Designing a helical minibinder for Arabidopsis HCS1

How does a binder grip a surface where acidic and basic side chains lie among a few leucines and aromatic rings? Covering nonpolar groups releases water, but covering a charge is costly unless a polar partner replaces the water it loses. That is the problem at this largely helical site on chloroplastic biotin--protein ligase 1 (HCS1) from Arabidopsis thaliana.

The target sequence is: AMESDASCSLVLCGKSSVETEVAKGLKNKNSLKLPDNTKVSLILESEAKNLVKDDDNSFNLSLFMNSIITHRFGRFLIWSPRLSSTHDVVSHNFSELPVGSVCVTDIQFKGRGRTKNVWESPKGCLMYSFTLEMEDGRVVPLIQYVVSLAVTEAVKDVCDKKGLPYIDVKIKWPNDLYVNGLKVGGILCTSTYRSKKFNVSVGVGLNVDNGQPTTCLNAVLKGMAPESNLLKREEILGAFFHKFEKFFDLFMDQGFKSLEELYYRTWLHSEQRVIVEDKVEDQVVQNVVTIQGLTSSGYLLAVGDDNQMYELHPDGNSFDFFKGLVRRKI

The starting binder, 118 residues long, is: SPDQIRELADQLRELVDEFQRAVENGDMDRVRELFLEISSLASRILDLARELMREAWEKGDPELEKAARELLRIASELIDLASDFLRAIRQGDLDRAQEILQDMRELADRLEELVQES

This is the structural model for those sequences.
């Protein structure tokens, strides 16, 4: 049976009068849609004060917007206390939203019609998605690395500015973030080609204050400095857009090479030796390789003990870097 | 260490001088090469600053923490200035580009001040 009574409220918030007028236009036309026939109610931030004030641990729209100093990214925000997917909001409405718009939610879950178990992420996770445009499809895959660098640098920057010991967030290729061997976040980039441009939607999840299912940044911070102030999702997101916009400008103008050294300093895999395992018919073939970095196309570059170059792709391989094993998928 | 900070300050001054010459000569290929060098320098300053911050916290040394925090600010400002400089050059705003280069020289001065403090 179809579930036709699903509904969703989206709160719209703009940094300046320009973005506020966009929000009013969207509300007046009821222009945003979600998949699965979800009914959408658009609410201006000025109309939503009771909803925001009822939960002290809700994402603080004013705190975030006051922190924004960017010219493009993060200036238009969409928020809901609960969503199935922040990524769906920005990707399905890409053409209706200003480029650089961000969707944030306090709790992200899968729809009830697709699973018997309803999963709710704990509050305290920073769950957001935003949009960008690119023209050169050859470098679109590299954007996930720019995003991951911006997340790691934003966390460190907030710690630095608050006088806290920094948290050494590391990047596990291709799109995972780790602290002390435990995953604290992940990045999802999708793109479509339309009107001679790539419409890129980026989703990010980061365990700031949730505690489970693994660890979170504030748990690590408490272990390092028990009396310290804790990190807030709004501070990290503001710092993210500041770092991302600067890195994105450098990336688009000078290429990933301009960020490469900083990226490899946060990367788990520099000089890692792994065994690449292929199944060819019924035979297992193993080669020992040393990870060197990324190709210009964003794939994993390695050199074998035979001095041959290997290019490893995320879609064609199963990766277990903690066991030092990469398996080719057939 | 004080020697590492002094070396970074010297390198920053040299890079700014090269930036200025490249802009004056209209050598945009050289400008692009210099951005790679400034990015590398900023990364090294950040690493050093964060190592010193960790040490300051471990030892409970507030003077080391103050110095490490200033070094972090310098590194962050350098990255921001590099991005702003690129934007100014792309827009043809040479007065703004020159102002940014002067701001970068001031960052080198601030690095040397860290070496000379107690």
């Amino acid at each position: 049976a179809m579930e036709s009574d699903a509904s969703c409220s989206l709160v719209l918030c703009g940094k300046s009068s320009v973005e506020t007028e966009v929000a009013k236009g969207l509300k007046n036309k009821n222009s945003l849609k979600l998949p699965d026939n979800t009914k959408v109610s658009l609410i201006l931030e000025s109309e939503a004060k009771n909803l925001v004030k009822d939960d002290d641990n809700s994402f603080n729209l004013s705190l975030f917007m006051n922190s924004i100093i960017t010219h493009r990214f993060g200036r238009f925000l969409i928020w809901s206390p609960r969503l199935s997917s922040t990524h769906d909001v920005v990707s399905h409405n890409f053409s209706e939203l200003p480029v650089g718009s961000v969707c944030v939610t306090d709790i992200q879950f899968k729809g009830r019609g697709r699973t018997k178990n309803v999963w709710e992420s704990p509050k305290g996770c920073l769950m957001y998605s935003f949009t960008l445009e690119m023209e050169d499809g050859r470098v679109v895959p590299l954007i996930q690395y720019v995003v991951s660098l911006a997340v790691t640098e934003a966390v460190k920057d907030v710690c630095d500015k608050k006088g806290l010991p920094y948290i050494d967030v590391k990047i596990k290729w291709p799109n995972d973030l780790y602290v002390n061997g435990l995953k604290v976040g992940g990045i999802l980039c999708t793109s479509t080609y339309r009107s001679k441009k790539f419409n890129v939607s980026v989703g990010v999840g980061l365990n700031v204050d949730n505690g489970q299912p693994t660890t979170c940044l504030n748990a690590v911070l408490k272990g390092m400095a028990p009396e310290s102030n804790l990190l807030k999702r709004e501070e990290i997101l503001g710092a993210f857009f500041h770092k991302f916009e600067k890195f994105f400008d450098l990336f688009m103008d000078q290429g990933f090479k301009s960020l490469e050294e900083l990226y490899y300093r946060t990367w788990l895999h520099s000089e890692q030796r792994v065994i690449v395992e292929d199944k060819v018919e019924d035979q297992v073939v193993q080669n020992v390789v040393t990870i060197q970095g990324l190709t210009s196309s964003g794939y994993l570059l390695a050199v074998g003990d035979d001095n041959q170059m290997y290019e490893l792709h995320p879609d064609g391989n199963s990766f277990d870097f903690f066991k030092g094993l990469v398996r080719r998928k057939i | 260490s004080p020697d590492q900070i002094r070396e970074l300050a010297d390198q920053l001054r040299e890079l700014v001088d090269e930036f200025q010459r490249a802009v004056e000569n209209g050598d945009m290929d050289r400008v692009r090469e210099l951005f790679l060098e400034i990015s590398s320098l900023a990364s090294r300053i950040l690493d050093l600053a964060r190592e010193l911050m960790r040490e300051a916290w471990e030892k409970g040394d507030p003077e080391l923490e103050k110095a490490a925090r200033e070094l972090l600010r310098i590194a962050s400002e350098l990255i921001d200035l590099a991005s702003d400089f690129l934007r100014a050059i792309r827009q043809g705003d040479l007065d703004r580009a020159q102002e940014i280069l002067q701001d970068m020289r001031e960052l080198a001065d601030r690095l040397e001040e860290l070496v000379q403090e107690s």

All structures and binding effects described here come from computation rather than measurement. The binder meets the target with its second and third helices, and any residue numbered above 118 is the target's. Each variant is made from the incumbent, the best design so far.

What does S40Y do on helix 2, where the serine hydrogen-bonds to target E261? It is predicted to be neutral and is set aside. The tyrosine only grazes E261, the binder shifts, and binder R50 loses its salt bridges to E153 and D160.

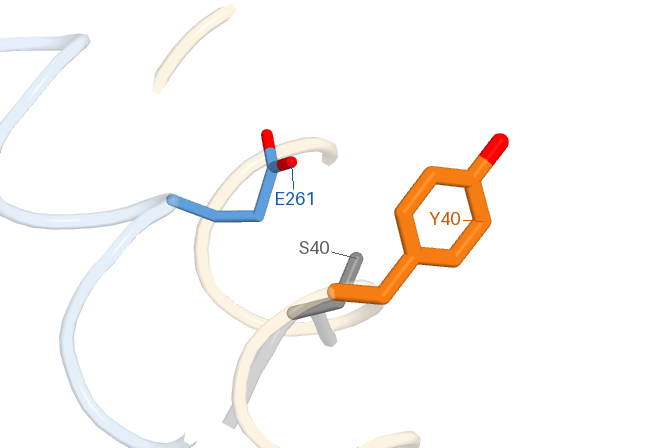
S40Y beside target E261, with the old side chain gray, the new one orange and the target residue blue. In every panel, a dashed line is a polar contact in that particular model; some don't hold up in repeat predictions, and the text doesn't count them.

How does S39F fare with S76Y, given that S39 hydrogen-bonds to the target's S258 backbone and S76, on helix 3, hardly reaches K243? The pair is computed to be neutral and is not kept. F39 meets L250, while Y76 rests against K243 and hydrogen-bonds to E153. Losing the S43 hydrogen bond to R265 and the R50 salt bridge to D160 may offset these additions.

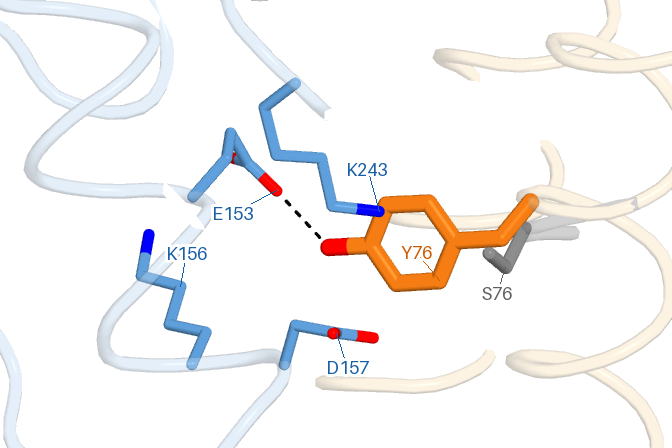
S76Y with target E153, K156, D157 and K243.

What follows from S83F, where the helix 3 serine lies against target K246? The result is a predicted loss, so the starting design stays. The binder can no longer be placed with confidence, leaving no reliable contacts to explain why.

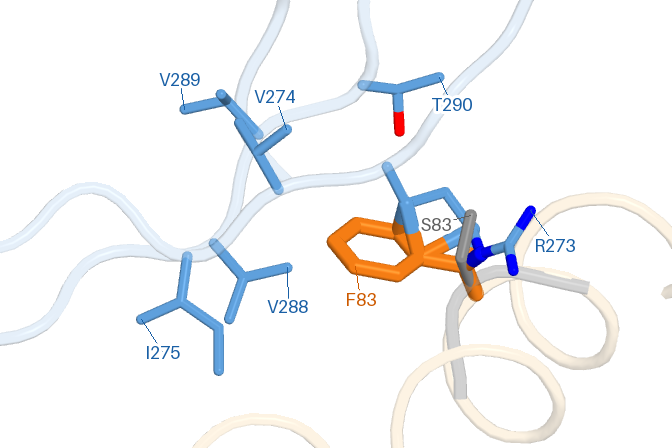
S83F near target R273, V274, I275 and V288, with the earlier binder superimposed on the variant's pose.

What if S43Y accompanies S76Y? On helix 2, S43 touches target L262 and hydrogen-bonds to R265, while S76 just brushes K243. The predicted gain is large, and this variant becomes the incumbent. Y43 lies against F247 and L262, and Y76 contacts and hydrogen-bonds to both D157 and D160. Tyrosine plausibly suits both places, offering a ring to nonpolar neighbors and a hydroxyl to carboxylates, though this comparison cannot divide the credit.

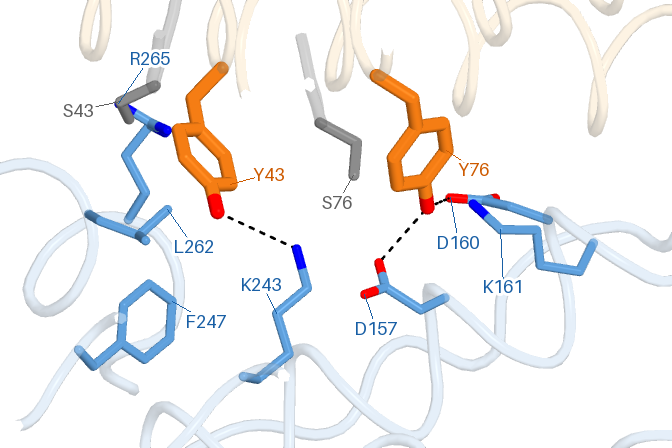
S43Y and S76Y with target D157, D160, F247, L262 and R265.

With those tyrosines present, how does S40Y fare in place of the serine bonded to target E261? It is predicted to be neutral, and S40 stays. The ring now lies along S258, E261 and L262, with a hydrogen bond to the S258 backbone. However, binder F35 leaves L250 and R90 loses its salt bridge to D253, perhaps canceling any benefit.

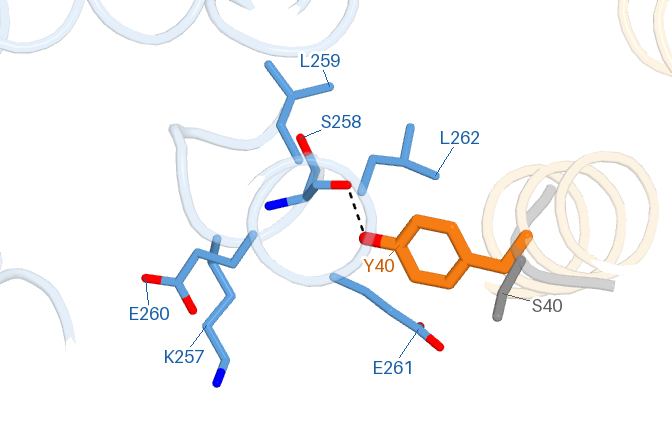
S40Y with target K257 through L262.

What about S40Y, L72M and S83F together, replacing a hydrogen bond to target E261, a contact with D160 and a glancing touch on K246? The computed effect is neutral, and none is adopted. Y40 again bonds to the S258 backbone, M72 keeps the D160 contact, and F83 leans on K246. Phenylalanine can therefore fit at 83, suggesting that its earlier cost depends on context.

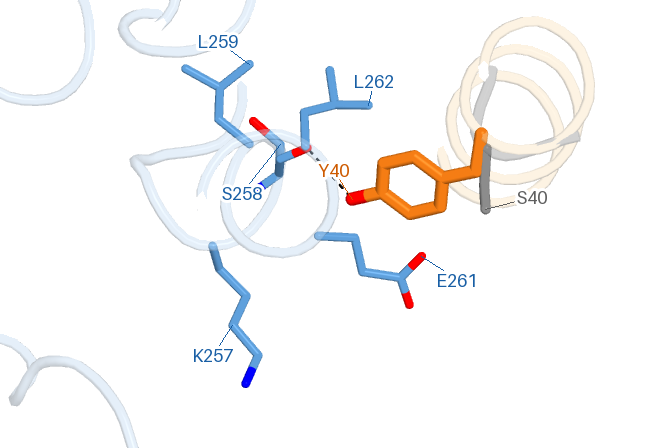
S40Y with target K257, S258, L259, E261 and L262.

What does S39F do alone, now that S39 has no lasting target contact? It is computed to be favorable and is carried forward. F39 settles among target F247, L250 and L259, probably extending the nonpolar contact made by Y43 one helical turn away. This design differs from the neutral S39F and S76Y variant only by Y43, which points to that tyrosine as important to the combination.

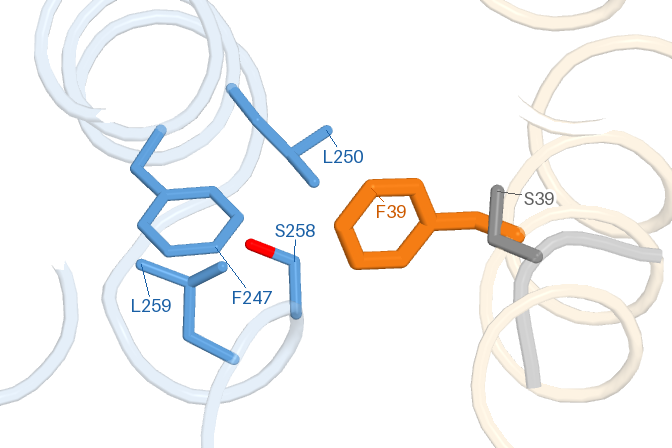
S39F with target F247, L250, S258 and L259.

How does helix 2 respond to Y43E, R44H, D47F and R50V? In the incumbent, Y43 touches target F247 and L262 and hydrogen-bonds to K243, while R44 skims E261 and R265. D47 pairs with R265, and R50 with E153, D157 and D160. The variant is predicted to be strongly deleterious and is discarded. No dependable binding arrangement emerges. Removing salt bridges while putting a carboxylate beside nonpolar residues is a likely cause, but no single substitution can be blamed.

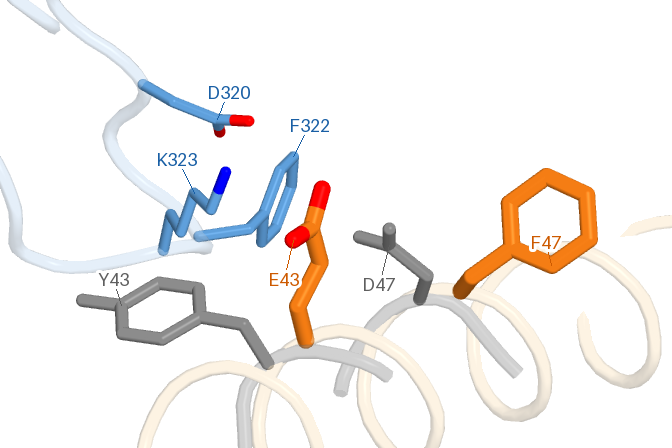
Y43E and D47F near target D320, F322 and K323, with the earlier binder superimposed on the variant's pose.

What comes of combining S40Y, A67E, L72M, I79L and S83F? Beforehand, S40 bonds to target E261, A67 has no steady partner, L72 touches D160, and I79 and S83 graze K246. The set is predicted to be beneficial, and all five enter the incumbent. Y40 lies against E261 and L262 and hydrogen-bonds to the backbone of S258 and L262. M72 meets D160 and F83 meets K246, while L79 only brushes K243 and E67 finds no partner. Binder F39 also trades L259 for L262, and Y43 leaves F247. Three of these substitutions were neutral together earlier, so the gain may depend on F39 or on the other two.

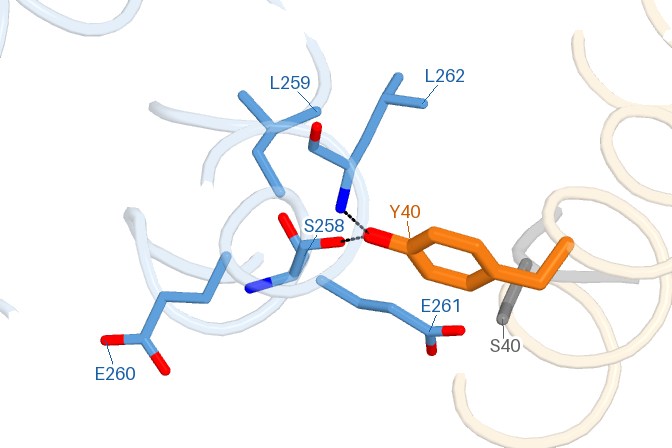
S40Y with target S258 through L262.

Do L79I and F83Y matter, where the leucine brushes target K243 and the phenylalanine rests on K246? They are computed to be neutral, and the incumbent stands. I79 has no steady contact and Y83 stays against K246, so either ring seems able to lie along the lysine.

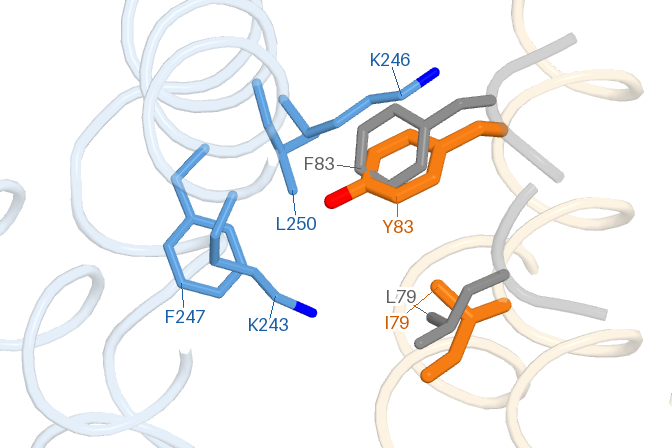
F83Y and L79I with target K243, K246, F247 and L250.

What of R44L, E65Y and L79I, when R44 has no stable partner and E65 and L79 only skim target G163 and K243, respectively? The prediction is neutral, and the set is dropped. Y65 covers G163 and binder R69 bonds to the K161 backbone, while L44 remains unengaged and I79 grazes K246. These added contacts may be too peripheral to count.

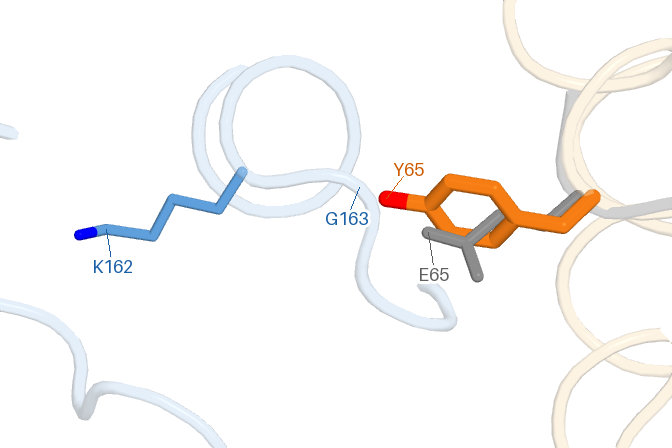
E65Y with target K162 and G163.

What happens with F39K and L46Y, where F39 sits among target F247, L250 and L262, and L46 scarcely reaches D160? There is a large predicted loss, and the incumbent is retained. The binder's placement becomes uncertain. A charged lysine in that nonpolar patch would probably be costly, although the bulkier Y46 may contribute.

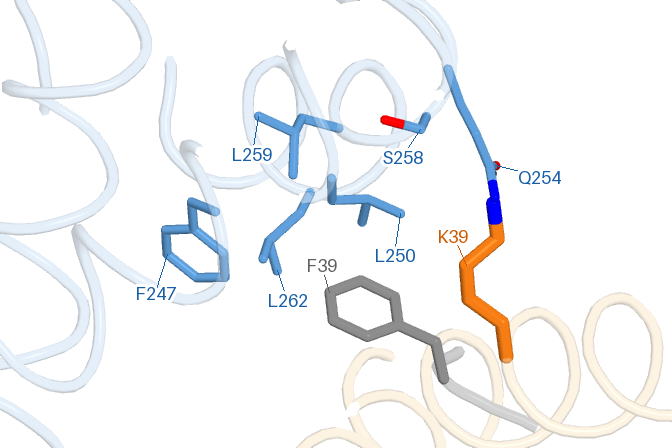
F39K with target F247, L250, L259 and L262.

How do E65M, L79I and L86M fare on helix 3, where E65 and L79 lightly touch target G163 and K243 and L86 has no lasting contact? They are predicted to be neutral and are not kept. I79 rests against K246, but neither methionine engages the target, which may be why little changes.

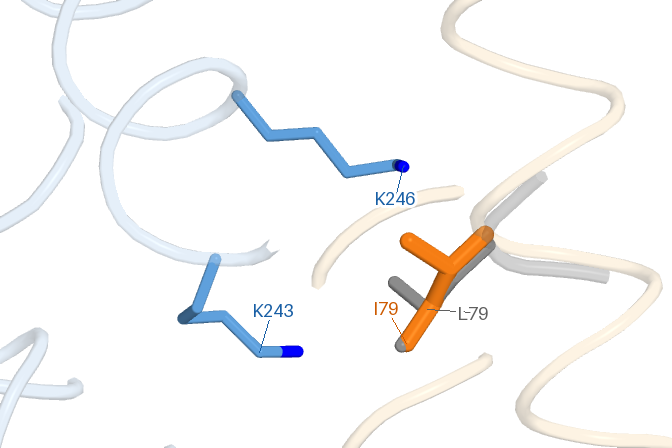
L79I with target K243 and K246.

What does R54Y do on helix 2, where the arginine lies against target P165 and Y166 and hydrogen-bonds to the Y166 backbone? Its computed effect is neutral, so R54 stays. Y54 keeps only the P165 contact, suggesting that the backbone bond is dispensable.

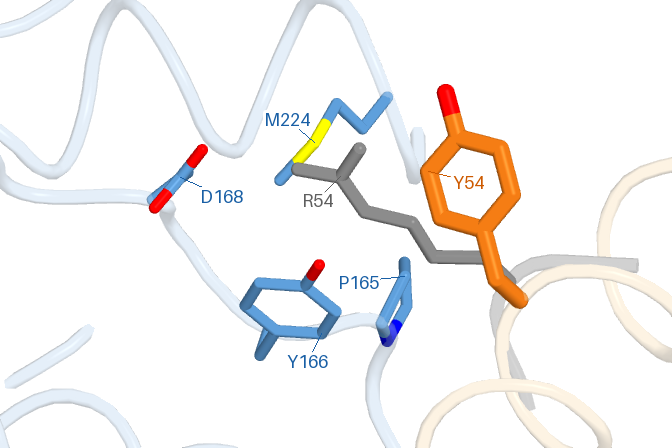
R54Y with target P165, Y166, D168 and M224.

The best design overall carries S39F, S40Y, S43Y, A67E, L72M, S76Y, I79L and S83F. It has a confidently modeled interface and a large predicted gain over the start.

Its sequence is: SPDQIRELADQLRELVDEFQRAVENGDMDRVRELFLEIFYLAYRILDLARELMREAWEKGDPELEKEARELMRIAYELLDLAFDFLRAIRQGDLDRAQEILQDMRELADRLEELVQES

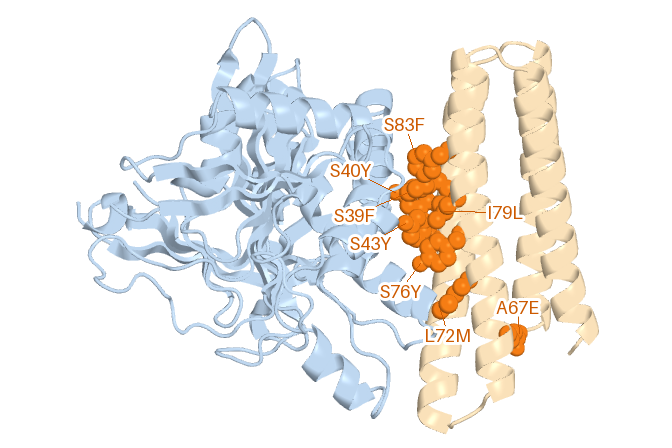
The final complex, with the target pale blue, the binder pale orange and side chains that differ from the start as orange spheres.

The predictions favor aromatic side chains at binder positions 39 and 43, facing the target's nonpolar patch of F247, L250 and L262. They also favor, in company with Y43, a tyrosine at 76 that hydrogen-bonds to D157 and D160. Around these, the best model matches charges: binder R50 with E153, D157 and D160, D47 with R265, D80 with K246, and R32 and R90 with D253. Binder M53, R54 and W57 cover the target loop from G163 to Y166.

Rings at 40 and 83 belong to a favorable combination, but neither brings a predicted gain alone, and the later substitutions at 54, 65, 79 and 86 make little difference. What the predictions argue against, though only through combined substitutions, is putting a charge at 39 or 43 or stripping the salt bridges from 47 and 50.